Q: A tryptophan on one of the target's helices, with a second tryptophan a turn away, marks this site. The target is the Paraglomus protein 3024_t:CDS:1, or possibly one domain of it, and the binder is a 90-residue minibinder.

Target: MRVGANGKRRINILKTFLVTRAIDTLEKDSEERQEVISRLLYYFDRDKICQPYLFPKTFVDLQQQHWDPIVEWAKERYDVKIELSETDFRYLQLTEAKDKFRAIVNAFDGLKLSAFERATILSNSFLIALGLVEKRLGVEEAVSAASTETNAWIMTWGNVELALDSDQDQLRQQLQSVAYLLVDG

Starting binder: NRYDRDGEDNSPRGRLRRAIDEAFSLLRFKARILGLVYQRMQELADAYAASDDDDESAEIAAKYERLRELANRVEDEIAEVIAYIEELMA

In silico complex, binder last:
Amino acid sequence: MRVGANGKRRINILKTFLVTRAIDTLEKDSEERQEVISRLLYYFDRDKICQPYLFPKTFVDLQQQHWDPIVEWAKERYDVKIELSETDFRYLQLTEAKDKFRAIVNAFDGLKLSAFERATILSNSFLIALGLVEKRLGVEEAVSAASTETNAWIMTWGNVELALDSDQDQLRQQLQSVAYLLVDG
Amino acid sequence: NRYDRDGEDNSPRGRLRRAIDEAFSLLRFKARILGLVYQRMQELADAYAASDDDDESAEIAAKYERLRELANRVEDEIAEVIAYIEELMA
């Protein structure tokens, strides 16, 4: 499906959806809430920013700039051990870390959890989304971290018929909506 | 860290292991890019099927062919990296 909708109208629909999800589902249905949190911890288990690339140099530089500070922040902020896999042989995070993050996310109110869920899906990263909703990251920082692979491609081969700039603009608008919902509570 | 040389094993075995690790990382990067090219090509194919304007259809087809050429190049590069990895591990 091609995107052709008014960007402002789509943002307003997203904001309404997130508030409705908070009120009608996450605040009222404790079983669905726990299923949502479990799905979010699946993103942590396989979080892309915990799987750094060793090559090429442009990607290594970008992930050092955009991914590593987020991982280090999370380790220090929540006193958790986060496993990094520099090869494709690695998988699950420590049960102790998952238990800590489950407790952290369980403390979110419905609106914050709804925003966190959407940010996790949009960025394809539990930790990027956590940084955004915990105010460690601004929207531009979250977009940059989520787009690190495609930005490395653009720096290496230039812009092509991939429409990658449009994808990042859409991501920015959606993450702005998420962050806006959390301003002033 | 590729650019942090402290504590690196610079023996022949250490250099070989590092070369293998870097080659796998490059393969992963190129495979990711190929996936994005295929995704965009599929979007163009869907648009072509939905188009009933000859000029629009021709423009979509031209973009598709340029992406096909890029995909072919990336596919060839992936094959080269795989062959290199096989040589290193032989």
């Amino acid at each position: 499906m091609r995107v052709g909708a008014n960007g402002k109208r789509r943002i307003n629909i997203l904001k309404t959806f997130l508030v409705t999800r908070a009120i009608d589902t996450l605040e009222k249905d404790s079983e669905e809430r726990q299923e949502v949190i479990s799905r979010l911890l699946y993103y942590f288990d396989r979080d892309k920013i915990c799987q750094p690339y060793l090559f090429p140099k442009t990607f290594v530089d970008l992930q050092q700039q955009h991914w590593d500070p987020i991982v280090e922040w999370a380790k220090e902020r929540y006193d958790v051990k986060i496993e990094l896999s520099e090869t494709d042989f690695r998988y699950l995070q420590l049960t102790e870390a998952k238990d800590k993050f489950r407790a952290i996310v369980n403390a979110f109110d419905g609106l914050k959890l709804s925003a966190f869920e959407r940010a996790t899906i949009l960025s394809n990263s539990f930790l990027i989304a956590l940084g955004l909703v915990e105010k460690r990251l601004g929207v531009e920082e979250a977009v940059s971290a989520a787009s690190t692979e495609t930005n490395a491609w653009i720096m290496t081969w230039g812009n092509v018929e991939l429409a990658l700039d449009s994808d990042q603009d859409q991501l920015r608008q959606q993450l702005q909506s998420v962050a806006y919902l959390l301003v002033d509570g | 860290n590729r650019y942090d040389r402290d504590g690196e094993d610079n023996s022949p075995r250490g250099r070989l292991r590092r070369a293998i690790d870097e080659a796998f990382s490059l393969l992963r990067f190129k495979a990711r890019i190929l996936g994005l090219v295929y995704q965009r090509m599929q979007e163009l194919a869907d648009a072509y099927a939905a188009s009933d304007d000859d000029d629009e259809s021709a423009e979509i087809a031209a973009k598709y062919e340029r992406l096909r050429e890029l995909a072919n190049r990336v596919e060839d590069e992936i094959a080269e990296v795989i062959a290199y990895i096989e040589e290193l591990m032989a």

Where does the binder sit?

A: Its first helix lies across the target's Trp153 and the loop from Tyr53 to Pro56, while its second helix reaches Glu161 and Leu162. Every structure and binding verdict here is computed, not measured. Each trial alters the incumbent, the best design so far. Changed residues always belong to the binder, and the partners they touch belong to the target.

Q: The first trial is Y3S, in the binder's N-terminal loop, where Tyr3 rests against Val60. What happens?

A: Predicted binding is essentially unchanged, so the starting design remains the incumbent. Ser3 has no lasting partner, and the binder's Phe29 loses touch with Trp157. The tyrosine's contact seems to contribute little at this stage.

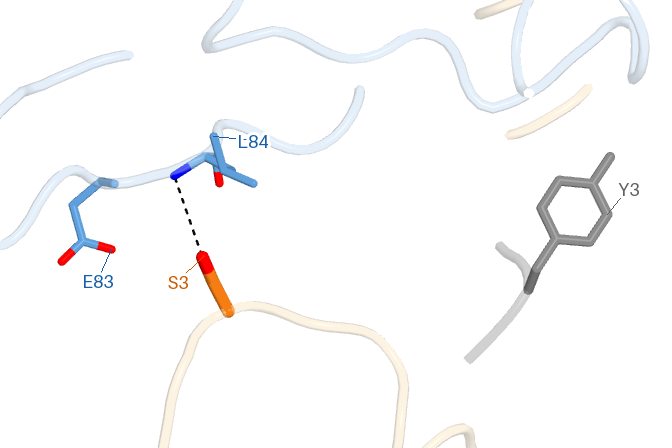
Y3S near the target's Glu83 and Leu84, with the old side chain gray, the new one orange and target residues blue. In every panel, a dashed line is a polar contact in that particular model; only those that persist from model to model count as bonds in the text.

Q: What about R2Y, D6S, R28K and E43Q together? Only Arg28, in the first helix, has steady partners: it hydrogen-bonds to the Gln51 backbone and leans on Tyr53.

A: Predicted binding is greatly improved, and all four changes enter the incumbent. Tyr2 settles against Pro52, Leu84 and Glu86 and hydrogen-bonds to Asp68. Lys28 keeps the arginine's contacts, while Ser6 and Gln43 stay uninvolved. The binder's Tyr3, Leu26 and Lys30 also gain contacts with Asp68, Pro56 and Trp157, respectively. An aromatic anchor for the loop is a plausible explanation, but no single change can take the credit.

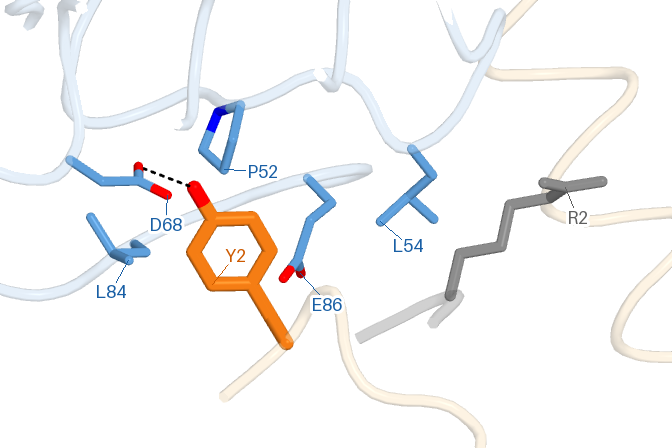
R2Y with the target's Pro52, Leu54, Asp68, Leu84 and Glu86.

Q: How do V37I, N72D, R73Q and E75R fare? Val37 touches Trp153 from the first helix. In the second, Arg73 lies against Trp157, while Asn72 and Glu75 lack partners.

A: Predicted affinity is much lower, and the binder cannot be placed reliably. Crowding at Trp153 or losing arginine's contact with an aromatic ring could matter, but the effects cannot be separated.

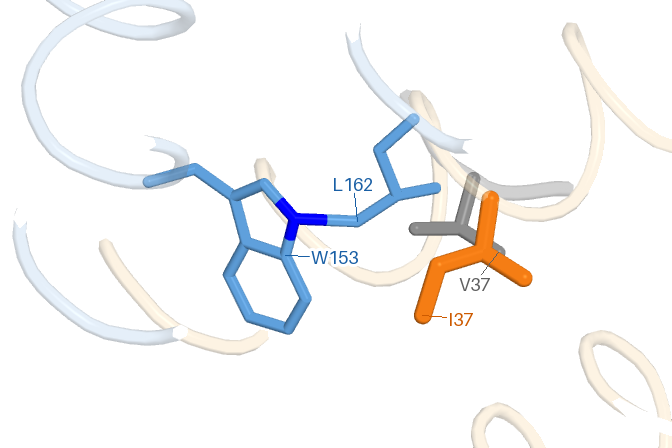
V37I beside the target's Trp153 and Leu162.

Q: And E22L, K30A, L36T and K63Y? Along the first helix, Glu22 meets Phe55, Lys30 meets Trp157 and Leu36 meets Trp153. Lys63, in the second, touches Glu161.

A: Predicted binding is sharply reduced, with no dependable bound arrangement. Shorter side chains may leave both tryptophans less covered, though any of the four changes could be responsible.

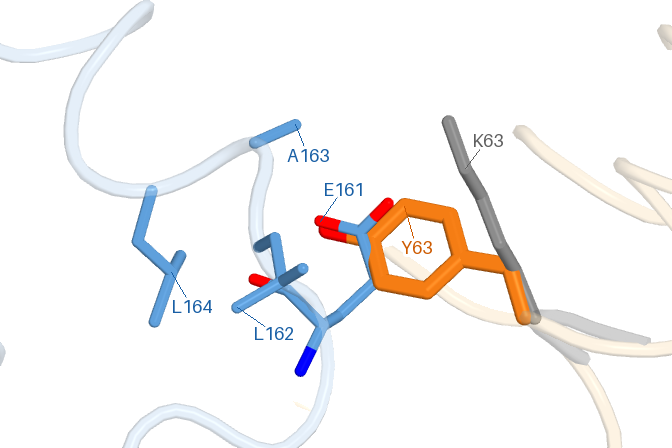
K63Y near the target's Glu161, Leu162, Ala163 and Leu164.

Q: Phe29, in the first helix, sits among Tyr53, Pro56, Phe59, Ala152 and Trp157. What does F29W do?

A: It gives far lower predicted affinity and an uncertain placement. This largely nonpolar pocket may not accommodate the shape of tryptophan's larger ring system.

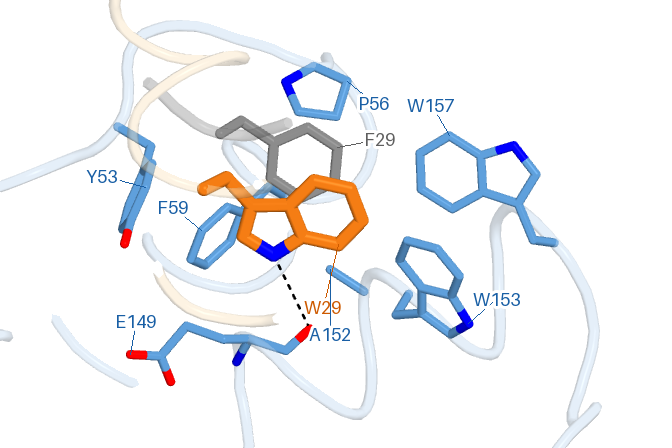
F29W among the target's Tyr53, Pro56, Phe59, Glu149, Ala152, Trp153 and Trp157.

Q: What about R68S, in the second helix, where Arg68 has no steady contact with the target?

A: Predicted binding is greatly reduced, and no convincing complex emerges. The contacts do not explain this. Serine favors helices less than arginine does, so an effect on the binder's own fold is possible.

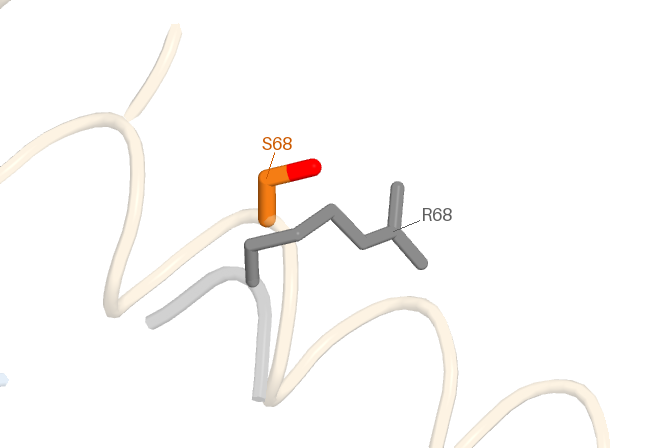
R68S, with no target residue close enough to be drawn.

Q: How does F29L do, replacing the ring that lies between Tyr53, Pro56, Phe59, Ala152 and Trp157?

A: Predicted affinity is again far lower, with the binder's position unresolved. Leucine is nonpolar but neither flat nor aromatic. Taken with the tryptophan result, this suggests that the pocket selects for shape as well as hydrophobicity.

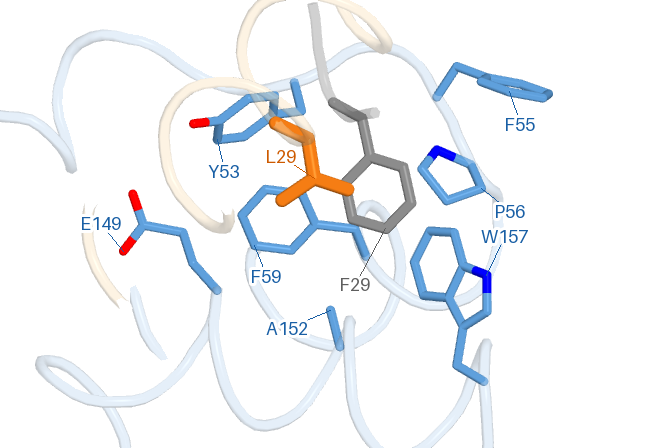
F29L with the target's Tyr53, Phe55, Pro56, Phe59, Glu149, Ala152 and Trp157.

Q: Take R5P, K28H, I33L and R66V. Arg5 has no partner in the loop, Lys28 touches Tyr53 and the Gln51 backbone, and Ile33, in the first helix, meets both tryptophans. Arg66, in the second, hydrogen-bonds to the Val160 backbone.

A: This set leaves predicted binding heavily reduced and the docking unreliable. Histidine and valine may be too short to keep the backbone hydrogen bonds, and proline restricts the loop, but the cause is not isolated.

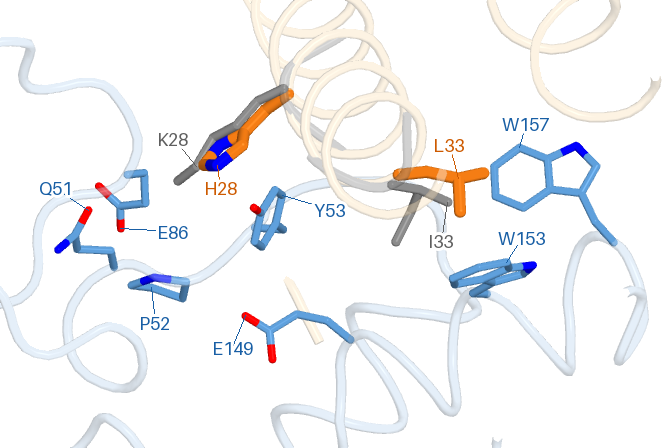
K28H and I33L with the target's Gln51, Pro52, Tyr53, Glu86, Glu149, Trp153 and Trp157.

Q: What of R5W alone, at that loop position without a steady partner?

A: Predicted affinity is much lower. Trp5 finds no partner either, and the binder loses Tyr2's hydrogen bond to Asp68, Tyr3's contact with Gln64 and Leu67's contact with Trp153. The bulky ring may unsettle the neighboring loop residues.

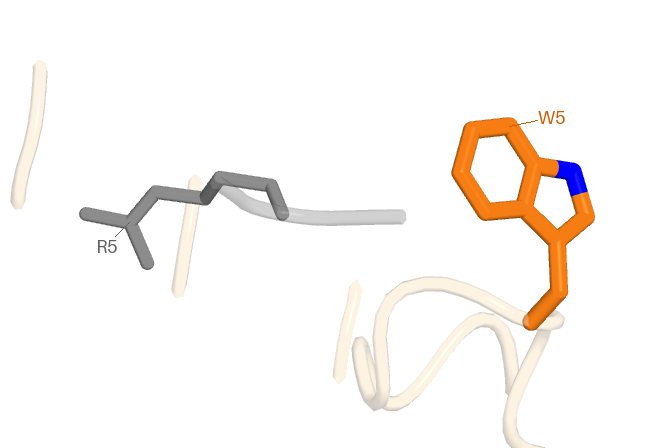
R5W, with no target residue near enough to be shown.

Q: Consider S25M, F29Y, V37A and E77I. Ser25, in the first helix, hydrogen-bonds to the backbone of Leu54 and Phe55. Phe29 occupies its pocket, Val37 touches Trp153, and Glu77, in the second helix, hydrogen-bonds to Trp157.

A: Predicted binding is strongly reduced, and there is no trustworthy model of the complex. Methionine and isoleucine lack the polar groups behind those hydrogen bonds, and tyrosine brings a hydroxyl to a nonpolar pocket. Any of these, or the smaller alanine, might contribute.

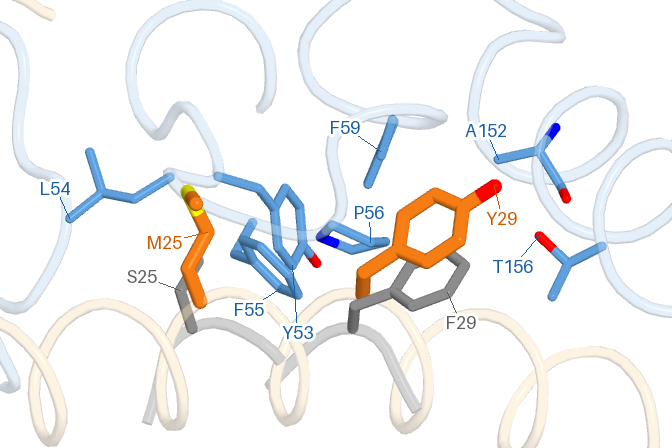
F29Y and S25M with the target's Tyr53, Leu54, Phe55, Pro56, Phe59, Ala152 and Thr156.

Q: And F29D, at the position surrounded by Tyr53, Pro56, Phe59, Ala152 and Trp157?

A: Far lower predicted affinity follows, without a settled binding position. Aspartate would leave the pocket underfilled and bury a charge, which again fits a preference for phenylalanine's shape and chemistry.

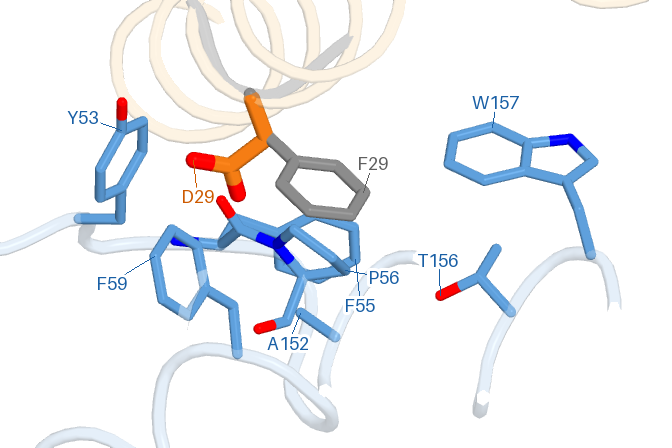
F29D among the target's Tyr53, Phe55, Pro56, Phe59, Ala152, Thr156 and Trp157.

Q: Arg40, in the first helix, forms a salt bridge with Glu161. What does R40K do?

A: Predicted binding is improved, and Lys40 joins the incumbent. It pairs with Asp167 instead, while the binder's Tyr2 loses its hydrogen bond to Asp68 and its Leu67 leaves Glu161. Both side chains are positive, so lysine's reach and shape may simply suit this acidic patch better.

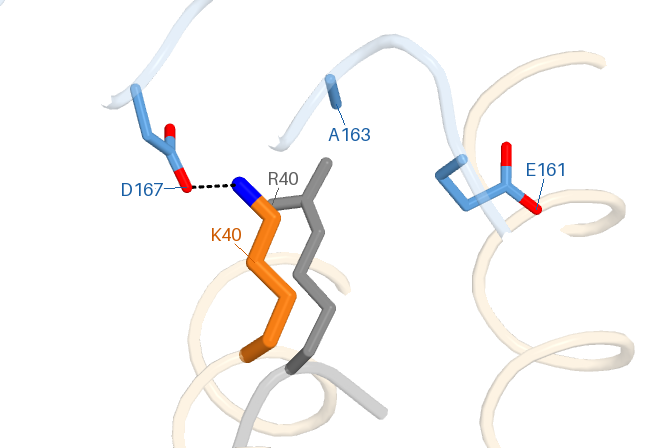
R40K with the target's Glu161, Ala163 and Asp167.

Q: How about F29L, R32I, L67M and E77D? Phe29 sits in its pocket, and nearby Arg32 forms a salt bridge with Glu149. In the second helix, Leu67 touches Trp153 and Glu77 hydrogen-bonds to Trp157.

A: Predicted affinity is far lower, and the placement is doubtful. F29L alone did much the same to the previous incumbent, so it may be enough here. The cost of removing the Glu149 salt bridge remains unknown.

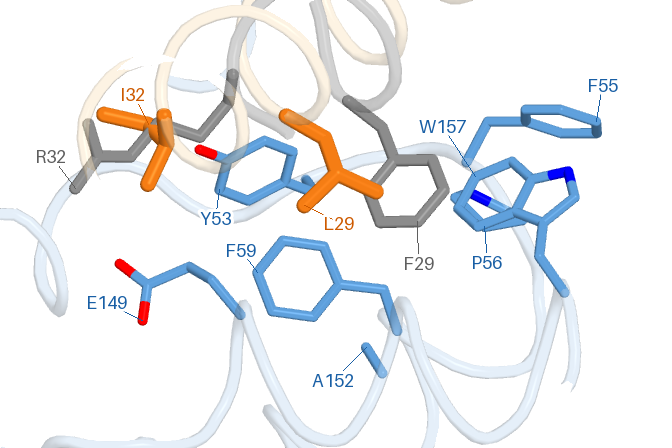
F29L and R32I with the target's Tyr53, Phe55, Pro56, Phe59, Glu149, Ala152 and Trp157.

Q: Ile33 presses against Glu149, Trp153 and Trp157 from the first helix. What comes of I33G?

A: Predicted affinity is higher, and this becomes the incumbent. Gly33 only grazes the tryptophans and Leu162, but the binder's Phe29 now lies against Trp153 and hydrogen-bonds to it through its own backbone. Phe29 gives up Trp157, and the binder's Val37 leaves Trp153. Glycine usually destabilizes a helix, yet here removing the side chain seems to let Trp153 nestle closer.

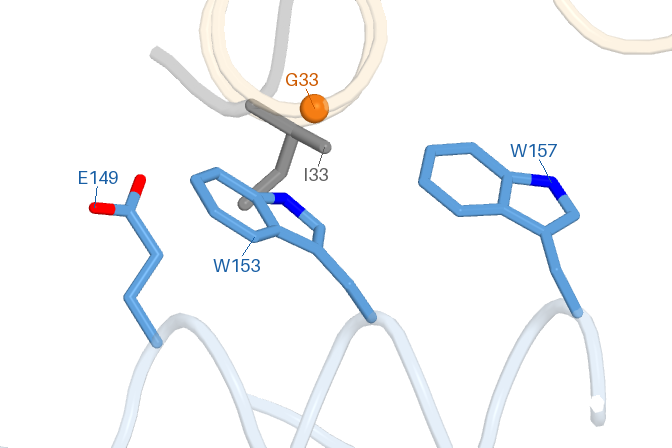
I33G beside the target's Glu149, Trp153 and Trp157.

Q: What about V74I, where Val74 touches Trp157 from the second helix?

A: Predicted binding is about the same, so valine stays. Ile74 keeps that contact, while the binder's Lys40 loses touch with Leu162. Either branched nonpolar side chain appears adequate against this ring.

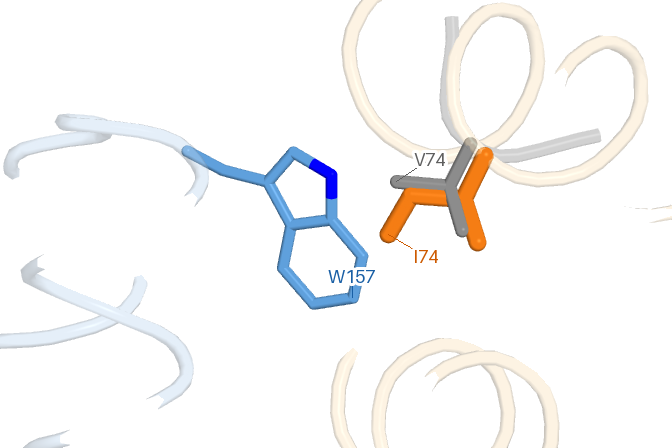
V74I next to the target's Trp157.

Q: Lys28 now lies against Tyr53 and forms a salt bridge with Asp88. How does K28R compare?

A: It leaves predicted binding effectively unchanged and is not adopted. Arg28 keeps both interactions and adds Thr87, while the binder's Tyr2 stops resting on Glu86. A long, positive side chain of either kind seems to serve.

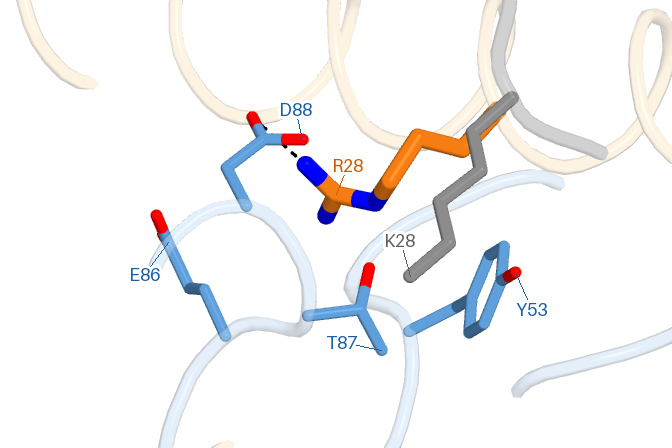
K28R with the target's Tyr53, Glu86, Thr87 and Asp88.

Q: And Y2W? Tyr2 is tucked among Pro52, Leu54, Leu84, Ser85 and Glu86, hydrogen-bonding to the backbone of Pro52, Ser85 and Glu86.

A: Predicted binding is roughly unchanged, and the incumbent keeps tyrosine. Trp2 makes no lasting contact, the binder's Arg5 loses a salt bridge with Glu86, and its Arg32 gains a hydrogen bond to Tyr53. The contacts do not explain so little effect, which cautions against crediting Tyr2 alone for the earlier large gain.

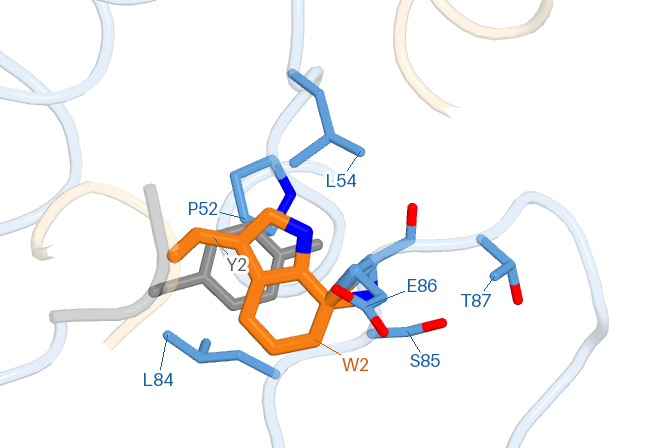
Y2W with the target's Pro52, Leu54, Leu84, Ser85, Glu86 and Thr87.

Q: Arg66, in the second helix, now forms a salt bridge with Glu161. What does R66N do?

A: Predicted binding holds level, so arginine remains. Asn66 hydrogen-bonds to Glu161, apparently an adequate substitute for the charge pair. Nearby, the binder's Leu36 trades Leu162 for Leu164, its Lys40 loses Leu162 and its Leu70 loses Asn159.

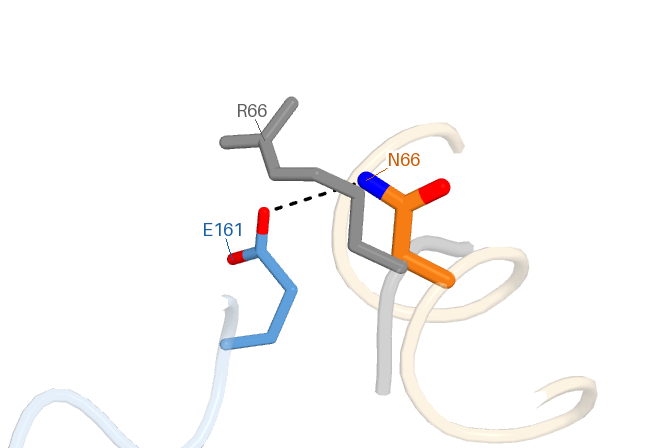
R66N beside the target's Glu161.

Q: Which design comes out best overall?

A: The one carrying R2Y, D6S, R28K, I33G, R40K and E43Q. Its predicted binding is greatly improved over the start, and its interface is modelled with confidence.

Final binder: NYYDRSGEDNSPRGRLRRAIDEAFSLLKFKARGLGLVYQKMQQLADAYAASDDDDESAEIAAKYERLRELANRVEDEIAEVIAYIEELMA

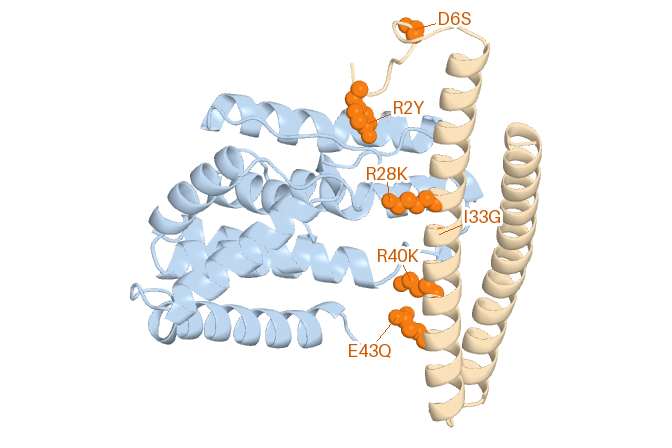
The whole final complex, with the target pale blue, the binder pale orange and side chains that differ from the start as orange spheres.

Q: What does this target want from a binder?

A: The predictions favor phenylalanine at binder position 29, in the pocket lined by the target's Tyr53, Pro56, Phe59, Ala152 and Trp153, with glycine at 33 leaving room for Trp153. They favor lysine at 40, facing Asp165 and Asp167. Lysine or arginine serves at 28 near Asp88, valine or isoleucine at 74 against Trp157, and arginine or asparagine at 66 beside Glu161.

The best model also uses the binder's Ser25 against the Leu54 backbone, Arg32 against Glu149, and Lys30, Arg73 and Glu77 around Trp157, though none is tested alone. The binder's Tyr2 and Tyr3 add loop contacts, but neither appears essential.

The predictions argue against tryptophan, leucine or aspartate at 29. They also disfavor tryptophan at 5 and serine at 68, showing that a position can matter even when it has no steady contact with the target.